A lone arginine, flanked by two valines on a strand, stood out in the binding site of the target, a tail fiber assembly protein from Enterobacterales. The site also offered aromatic side chains and a proline-rich loop leading into a helix.

Target sequence: METYSYSAATNAFYADSMRESYTHWPSDALEVSEDIFATYSGASPEGKVRVASKKGLPAWIDIPAPSPEEYRKQAEMKLSELITQANQEIQPLQYALELNMANDEEIQLYNAWRRYSVLLRRADISTAPNVEWPISPA

Starting minibinder, 85 residues: MIEEIIKKLENGEVEFEVESKRYGRKFKVKVKKTDRYYIIEVYDLEQGIPMPSLLNRKASEKELERMLEAKILEAELNVERRLKQ

Predicted structure:
């Protein structure tokens, strides 16, 4: 029968039969019952996340609501991603314009992506999570 | 993304990076296919210590995706607890 251990430090379950396969076996890992493993080792119930309790055992908690700082960071990550995408769209169109090879559709896309990039940089991310994002040309 | 991970798992193992949603932390994830389970290892890139999980080999793609999302959130919260100590 397979037995399992839990480490509060890593908030992780380990299969005891596979101990030699782990690069690191935490010193706080302790064997737990099959019931504990079955309850907590898999995907969490909806809206829950596993954490280590003060007693060194797994427990479910409600996923904490994002803090204002977390919302701001999420908005900063999204802004960076959108700017990067816009730059990737602009560059080949810019080359086509510079070489006098752009057709009318390419000219329109070039202007649309550049306008989008300008609007992105003006977005007020301090209103996260309720940022008003400009609509992408694509 | 999940479809590409499953395709690469046909070869027994896949490794990729993810960025967490709350704190923007980068983690390395390795998924190994064994006879009985998928072994999912999430690595904190700052310390390099794996946080492993086991998922039954019969799990669906949706279950694997949900497990990966849960493990990234768990890893992120675990790192935050360590940094606050």
């Amino acid at each position: 029968m397979e037995t399992y251990s839990y480490s509060a430090a890593t908030n992780a379950f380990y299969a005891d039969s596979m101990r030699e396969s782990y690069t690191h076996w935490p010193s706080d890992a302790l064997e737990v019952s099959e019931d504990i493993f079955a309850t907590y080792s898999g995907a969490s119930p909806e809206g829950k996340v596993r954490v280590a309790s003060k007693k060194g055992l797994p427990a479910w908690i409600d996923i904490p609501a994002p803090s204002p700082e977390e919302y701001r960071k999420q908005a900063e990550m999204k802004l960076s991603e959108l700017i990067t995408q816009a730059n990737q769209e602009i560059q080949p169109l810019q080359y086509a314009l510079e070489l006098n090879m752009a057709n009318d559709e390419e000219i329109q896309l070039y202007n649309a992506w550049r306008r989008y990039s300008v609007l992105l940089r003006r977005a007020d991310i301090s209103t996260a999570p309720n940022v008003e994002w400009p609509i992408s040309p694509a | 993304m999940i479809e590409e991970i499953i395709k690469k798992l046909e070869n027994g193992e896949v490794e990729f990076e993810v960025e967490s949603k709350r704190y923007g932390r980068k983690f390395k994830v390795k998924v190994k296919k064994t006879d009985r389970y998928y072994i999912i290892e999430v690595y904190d890139l700052e310390q390099g210590i794996p946080m492993p999980s086991l998922l039954n080999r019969k799990a669906s793609e949706k279950e694997l995706e949900r497990m990966l999302e849960a493990k990234i959130l768990e890893a992120e919260l675990n790192v935050e607890r360590r940094l606050k100590q």

All structures and effects on binding were computed, not measured. Every mutation was made in the binder, on the best design so far.

The first design put methionine in place of Glu19, arginine in place of Lys21 and tyrosine in place of Leu73. The first two had grazed target Met77, while Leu73, on the binder's second helix, had rested against target Val49 and Ile63. Computed binding went down, and no reliable complex emerged. Tyrosine may have been too bulky for that nonpolar patch, though its effect was not isolated.

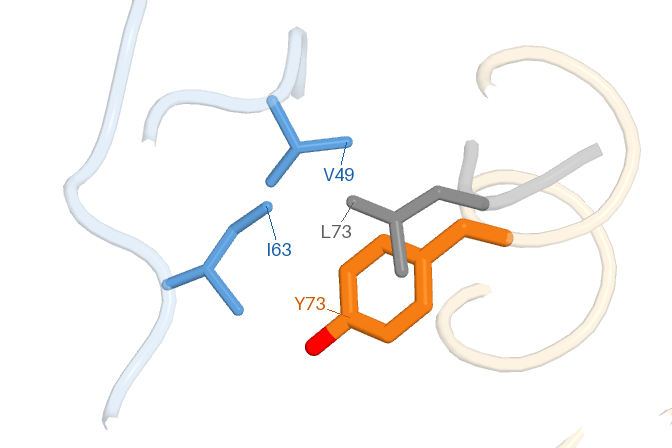
Tyrosine (orange) in place of Leu73 (gray), with target Val49 and Ile63 (blue). The close-ups each come from a single predicted structure, whose polar contacts are dashed; some don't hold up in repeat predictions, and the text doesn't count them.

Next came phenylalanine in place of Leu73 and arginine in place of Glu74. Beside the leucine's patch, Glu74 had touched target Val49 and formed a salt bridge with target Arg50. The pair was computed to be unfavorable, leaving the binder's position uncertain. Repulsion between the two arginines was a plausible cause, as was crowding by the ring.

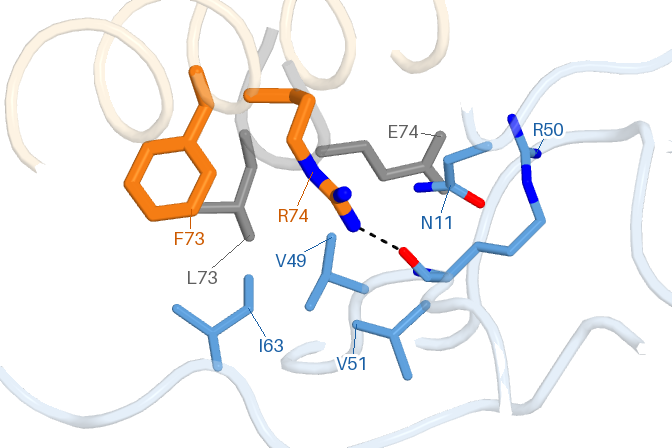
Arginine in place of Glu74 and phenylalanine in place of Leu73, with target Val49, Arg50 and Ile63.

Farther along that helix, aspartate went in place of Asn78 and methionine in place of Arg81. Asn78 had brushed target Ala9 through Asn11; Arg81 had lain against target Val51 and hydrogen-bonded to the Ala52 backbone. Computed binding held about level, and the starting design was kept. Met81 contacted target Val51 and Ile61, so nonpolar packing perhaps offset the lost hydrogen bond.

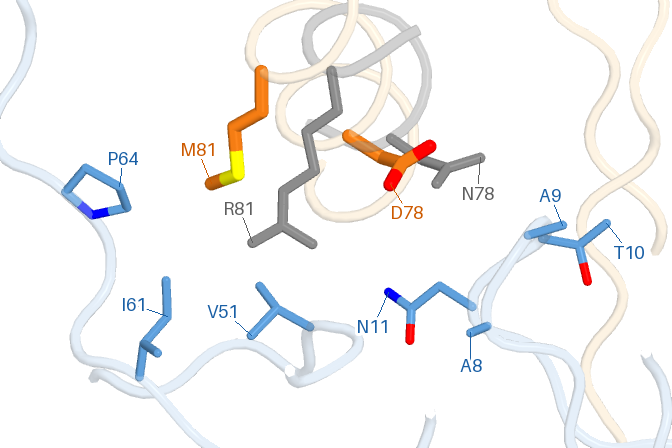
Methionine in place of Arg81 and aspartate in place of Asn78, with target Asn11, Val51 and Ile61.

Another design had glutamine in place of Arg22, histidine in place of Tyr23 and isoleucine in place of Arg82. The loop residues Arg22 and Tyr23 had hydrogen-bonded to the target's Pro64 backbone and Glu70, respectively; Arg82 had scarcely reached target Ala9. Computed binding went down sharply. No dependable arrangement was found, possibly because the shorter loop side chains could not reach their partners.

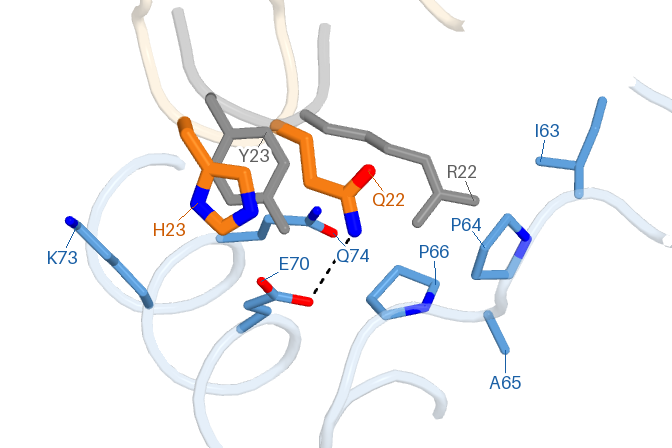
Glutamine in place of Arg22 and histidine in place of Tyr23, with target Pro64 and Glu70.

Alanine in place of Arg22 changed only the side chain bonded to the target's Pro64 backbone. The mutation was computed to be unfavorable, and the binder could not be placed with confidence. A methyl group cannot donate a hydrogen bond, which probably cost the loop an anchor.

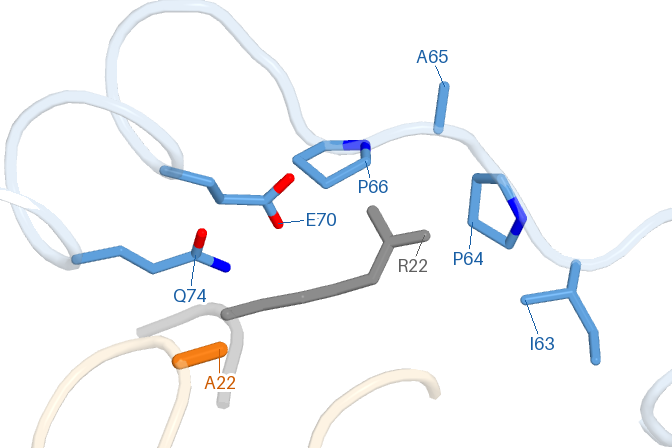
Alanine in place of Arg22, with target Pro64, Pro66 and Glu70.

Lysine in place of Arg22 offered the same target backbone a different positive group. Computed binding went down, with no settled complex. Charge alone seemed insufficient; arginine's reach and its several hydrogen-bond donors probably mattered.

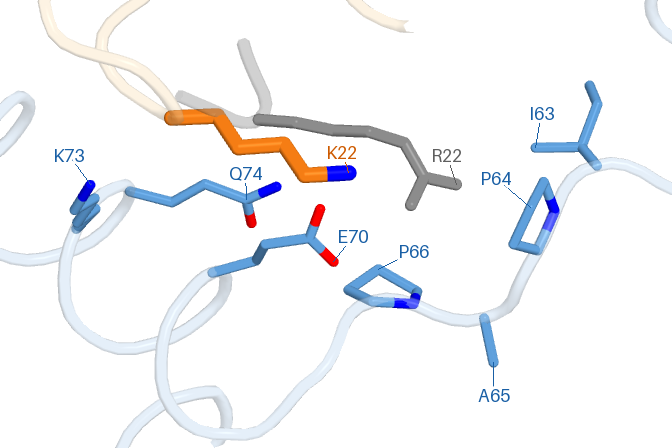
Lysine in place of Arg22, laid onto the earlier pose, with target Pro64 and Glu70.

On the first strand, tryptophan in place of Glu19 enlarged a residue that had only skimmed target Met77. This was computed to be unfavorable. The ring did pack against the methionine, but binder Tyr23 lost its hydrogen bond to target Glu70. That loss may have outweighed both the packing and new hydrogen bonds elsewhere to target Thr23.

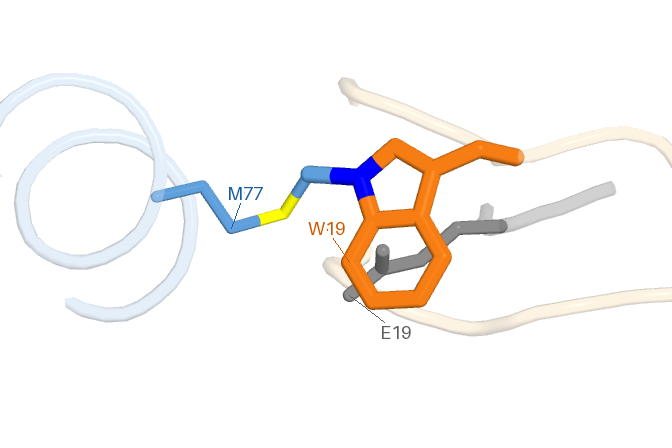
Tryptophan in place of Glu19, with target Met77.

Tyrosine in place of Lys71 came with phenylalanine in place of Asn78. Lys71 had sat near the like charge of target Arg50, and Asn78 at the edge of target Ala9 through Asn11. Computed binding went down steeply, and the complex was poorly defined. Any relief of repulsion was perhaps overwhelmed by the difficulty of fitting two rings.

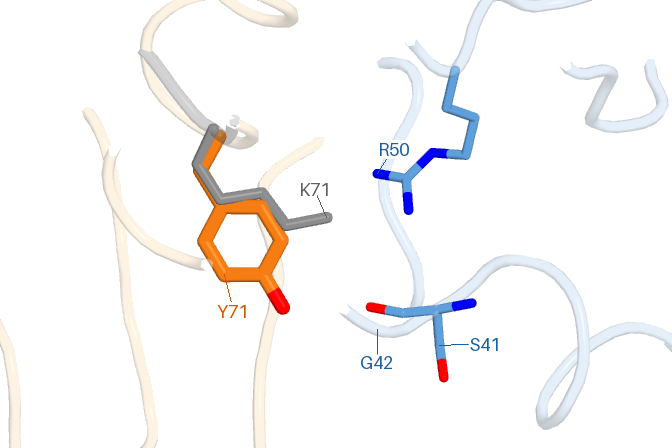
Tyrosine in place of Lys71, laid onto the earlier pose, with target Gly42 and Arg50.

Aspartate in place of Glu74 and tyrosine in place of Arg81 altered two residues that had contacted the target strand from Val49 to Ala52. Computed binding was essentially unchanged, and neither was retained. Asp74 lost the salt bridge, while Tyr81 lay against target Val51 and Ile61. Either the bridge was dispensable or the new packing compensated.

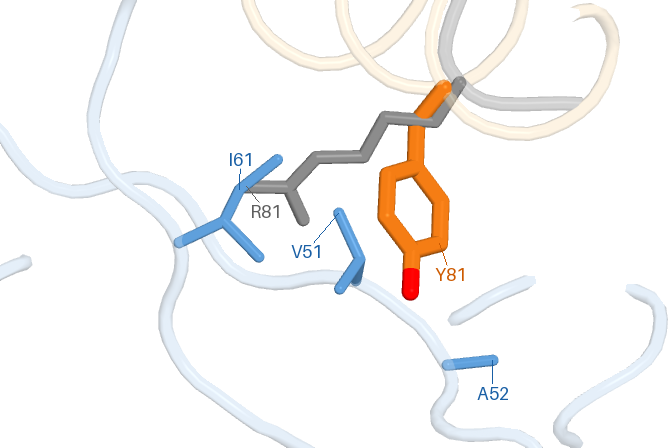
Tyrosine in place of Arg81, with the old binder laid onto the new pose beside target Val51, Ala52 and Ile61.

The next design carried methionine in place of Ile39, a third-strand contact of target Met18, and lysine in place of Glu74, the partner of target Arg50. It was computed to be strongly unfavorable and gave no trustworthy pose. Charge reversal opposite that arginine was again a likely cause, though again it was not tested alone.

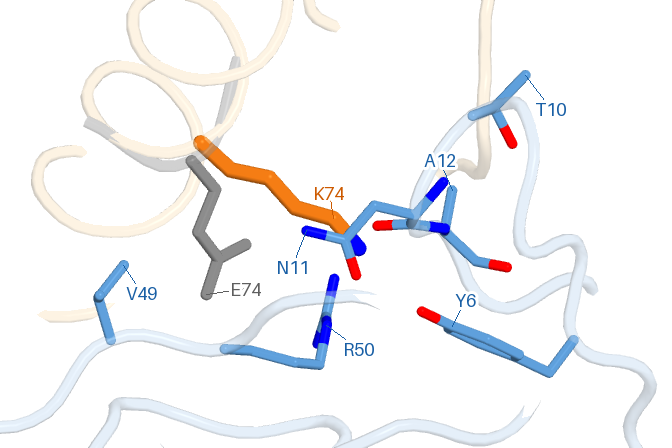
Lysine in place of Glu74, laid onto the earlier pose, with target Val49 and Arg50.

Lysine in place of Tyr23 and aspartate in place of Glu74 changed the partners of target Glu70 and Arg50. Computed binding went down, and the docking became uncertain. Since Asp74 had been tolerated in another combination, suspicion fell more on the loss of tyrosine's ring and hydroxyl.

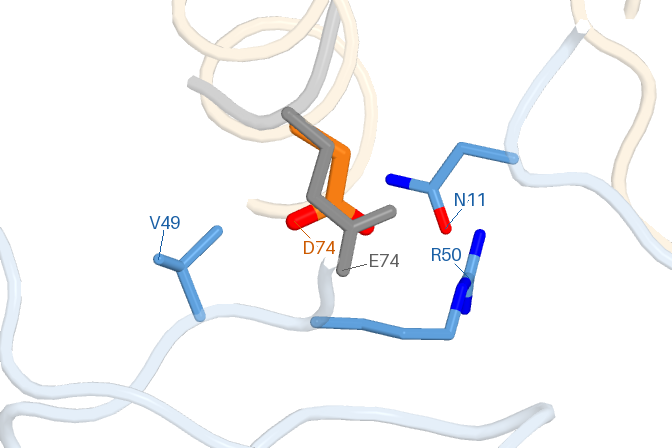
Aspartate in place of Glu74, with target Asn11, Val49 and Arg50.

Phenylalanine in place of Arg81 revisited the contact with target Val51 and Ala52. Computed binding hardly moved, so the starting design stayed. The ring settled against target Pro64 instead, suggesting that this position could accommodate various large side chains.

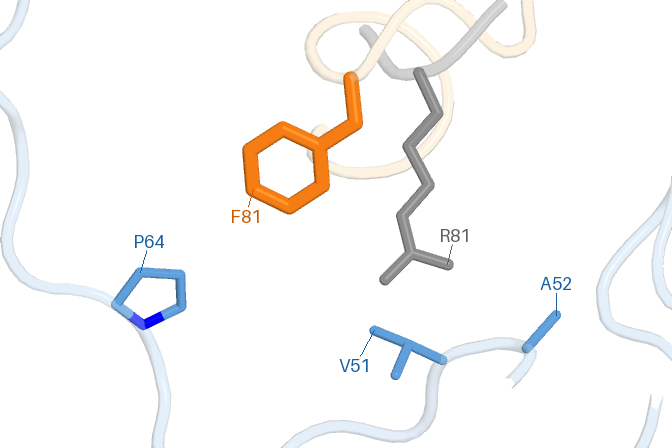
Phenylalanine in place of Arg81, with target Val51, Ala52 and Pro64.

Arginine then went in place of both Lys32 and Lys71. Lys32, on the second strand, had lacked a steady partner, and Lys71 had been near target Arg50. Computed binding went up, making this the best design so far. Arg32 hydrogen-bonded to the backbone of target Ser21, and Arg71 to that of target Gly42, although the like charge remained nearby. Arginine's longer reach probably helped at one or both positions.

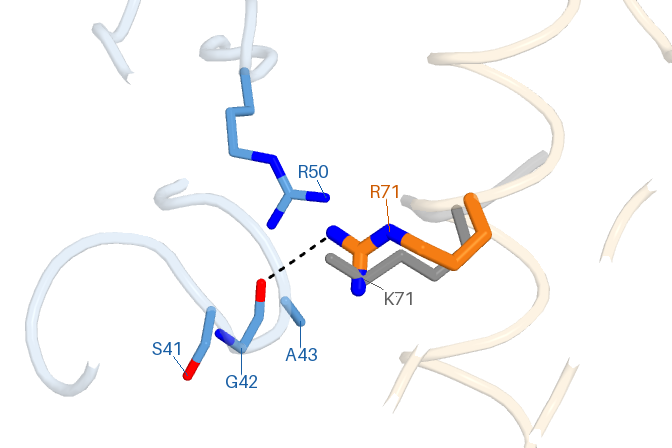
Arginine in place of Lys71, with target Gly42 and Arg50.

On this background came valine in place of Arg32, lysine in place of Tyr37 and aspartate in place of Glu74. Arg32 had bonded to target Ser21, Tyr37 had engaged target Tyr4 and Met18, and Glu74 had paired with target Arg50. Computed binding went down markedly, with no credible complex. Disturbing three attachment points together may have been too much.

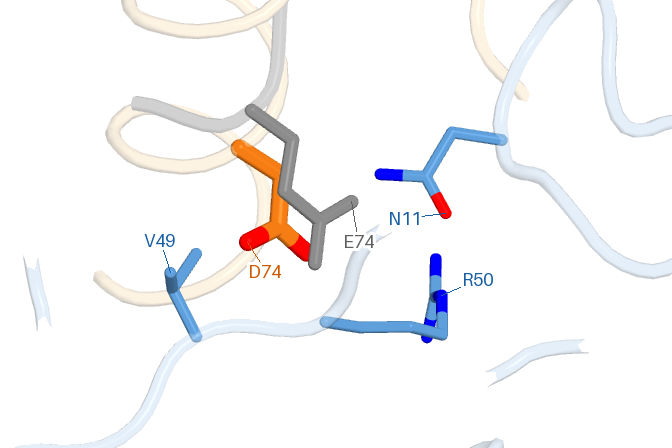
Aspartate in place of Glu74, beside target Asn11, Val49 and Arg50.

Leucine in place of Ile39 moved a branch in the side chain touching target Met18. The mutation was computed to be favorable and was carried forward. Leu39 packed against target Tyr22, and binder Tyr23 gained contacts with target Ser67 and Glu69, while contacts with target Glu2 and His24 were lost. Because leucine and isoleucine match in size, shape was the likely reason.

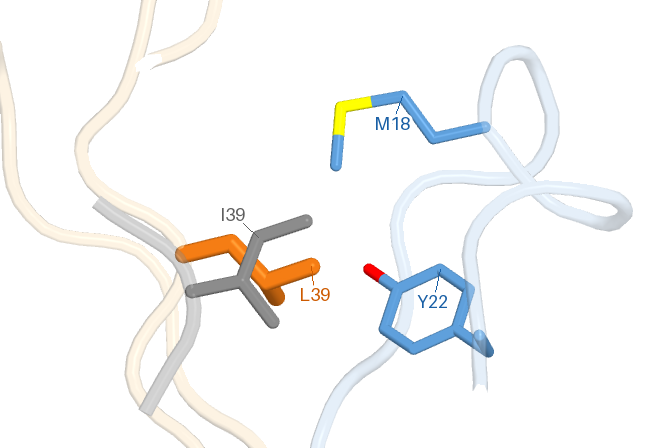
Leucine in place of Ile39, with target Met18 and Tyr22.

Tyrosine in place of Pro50 was combined with valine in place of Asn78 and lysine in place of Glu80. Pro50, on the fourth strand, had rested on target His24, Asn78 had grazed target Thr10, and Glu80 had made no lasting contact. Computed binding went up, and all three entered the best design so far. Tyr50 spread across target Tyr22, Thr23 and His24 and hydrogen-bonded to the Thr23 backbone. Lys80 formed a salt bridge with target Glu70, whereas Val78 remained peripheral. The broad ring and the complementary charge were both plausible contributors, but their effects could not be separated.

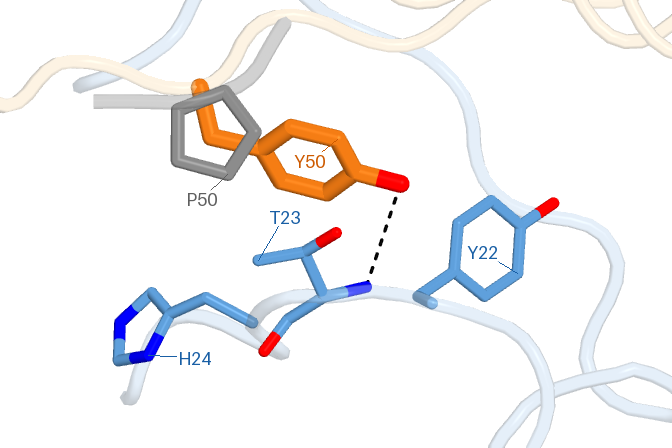
Tyrosine in place of Pro50, with target Tyr22, Thr23 and His24.

Lysine in place of Arg66 changed a helix residue that had just reached target Ala43. Computed binding stayed about the same, and arginine was kept. Lys66 had no stable partner, and binder Arg71 lost its bond to target Gly42, suggesting that neither contact was decisive here.

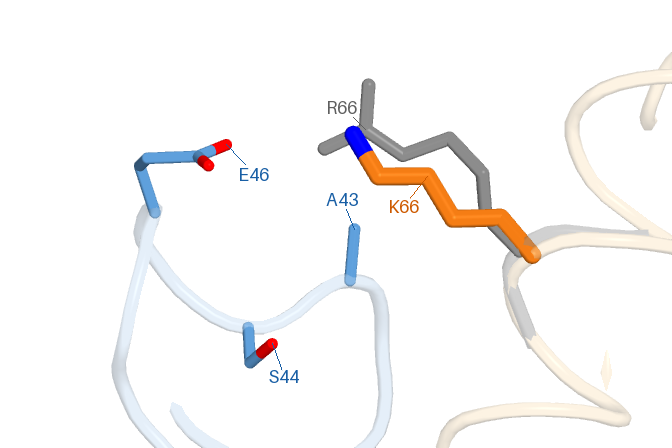
Lysine in place of Arg66, with target Ala43, Ser44 and Glu46.

Another design put lysine in place of Arg22, glutamate in place of Leu54 and lysine in place of Val78. Arg22 by now engaged target Pro64, Pro66 and Glu70; Leu54, on the fourth strand, nestled among target Tyr4, Ala15 and Phe37; Val78 skirted target Ala9 through Asn11. The combination was computed to be strongly unfavorable, with no reliable placement. Burying a charge in a nonpolar pocket probably compounded the loss of Arg22.

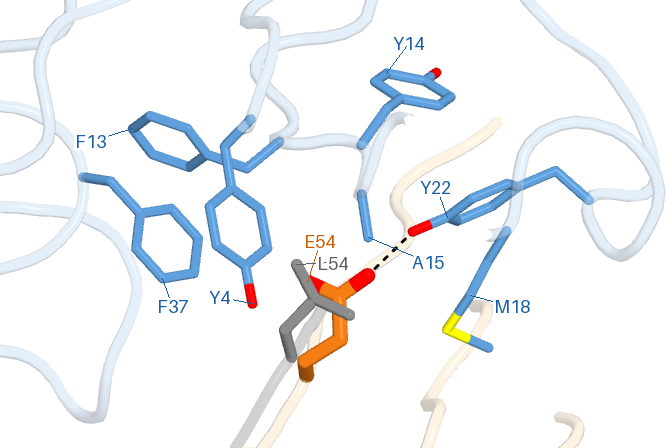
Glutamate in place of Leu54, with target Tyr4, Ala15 and Phe37.

Serine in place of Asp35 accompanied phenylalanine in place of Tyr37. The loop aspartate had no regular partner, while the third-strand tyrosine had hydrogen-bonded to target Tyr4. Computed binding showed little change, and neither mutation was adopted. Ser35 stayed free and Phe37 packed against target Tyr4, so the ring apparently sufficed without its hydroxyl.

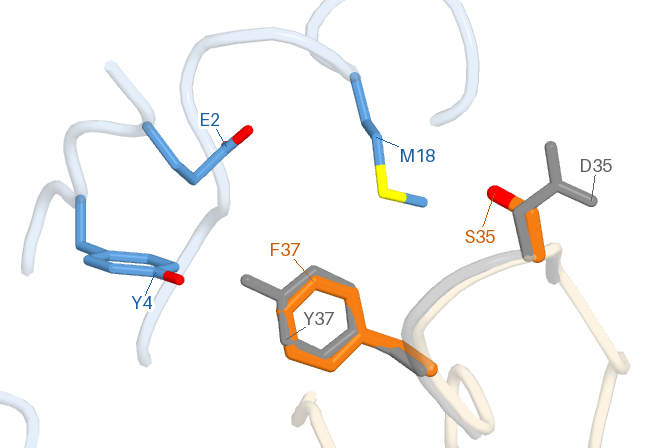
Phenylalanine in place of Tyr37 and serine in place of Asp35, with target Glu2, Tyr4 and Met18.

The best design overall carried the new residues Arg32, Leu39, Tyr50, Arg71, Val78 and Lys80. Its computed binding was far better than that of the start, and its interface was predicted with confidence.

Final sequence: MIEEIIKKLENGEVEFEVESKRYGRKFKVKVRKTDRYYLIEVYDLEQGIYMPSLLNRKASEKELERMLEARILEAELVVKRRLKQ

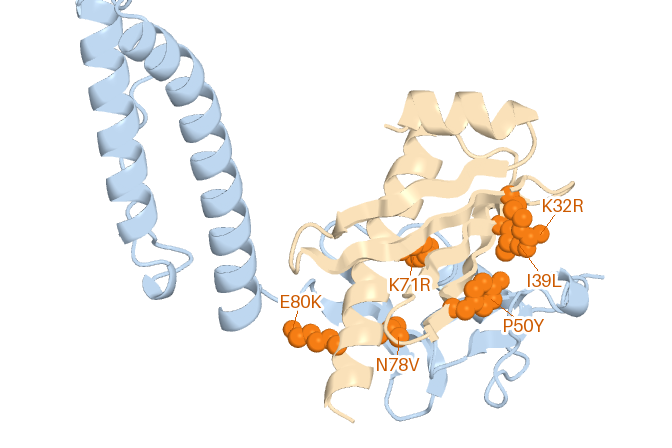
The final complex, with the target pale blue, the binder pale orange and side chains that differ from the start as orange spheres.

The predictions favored a binder whose strands covered the target's aromatic surface with well-fitted side chains: Leu54 against target Tyr4, Ala15 and Phe37, Leu39 against target Met18 and Tyr22, Tyr50 along target Tyr22 through His24, and a ring at position 37. On the binder helix, they favored leucines at 73 and 77 over target Val49, an acid at 74 opposite target Arg50, and lysine at 80 toward target Glu70. Binder arginines at 22, 32 and 71 reached the target's backbone, with Tyr23 adding loop packing. Single mutations supported Arg22 and Leu39 most directly, while positions 66 and 81 were tolerant.

The predictions argued against alanine or lysine at binder position 22 and tryptophan at 19. Less certainly, because these mutations came in groups, they also disfavored a positive charge at 74, an acid at 54, loss of the tyrosine at 23, and aromatic rings at 71, 73 or 78.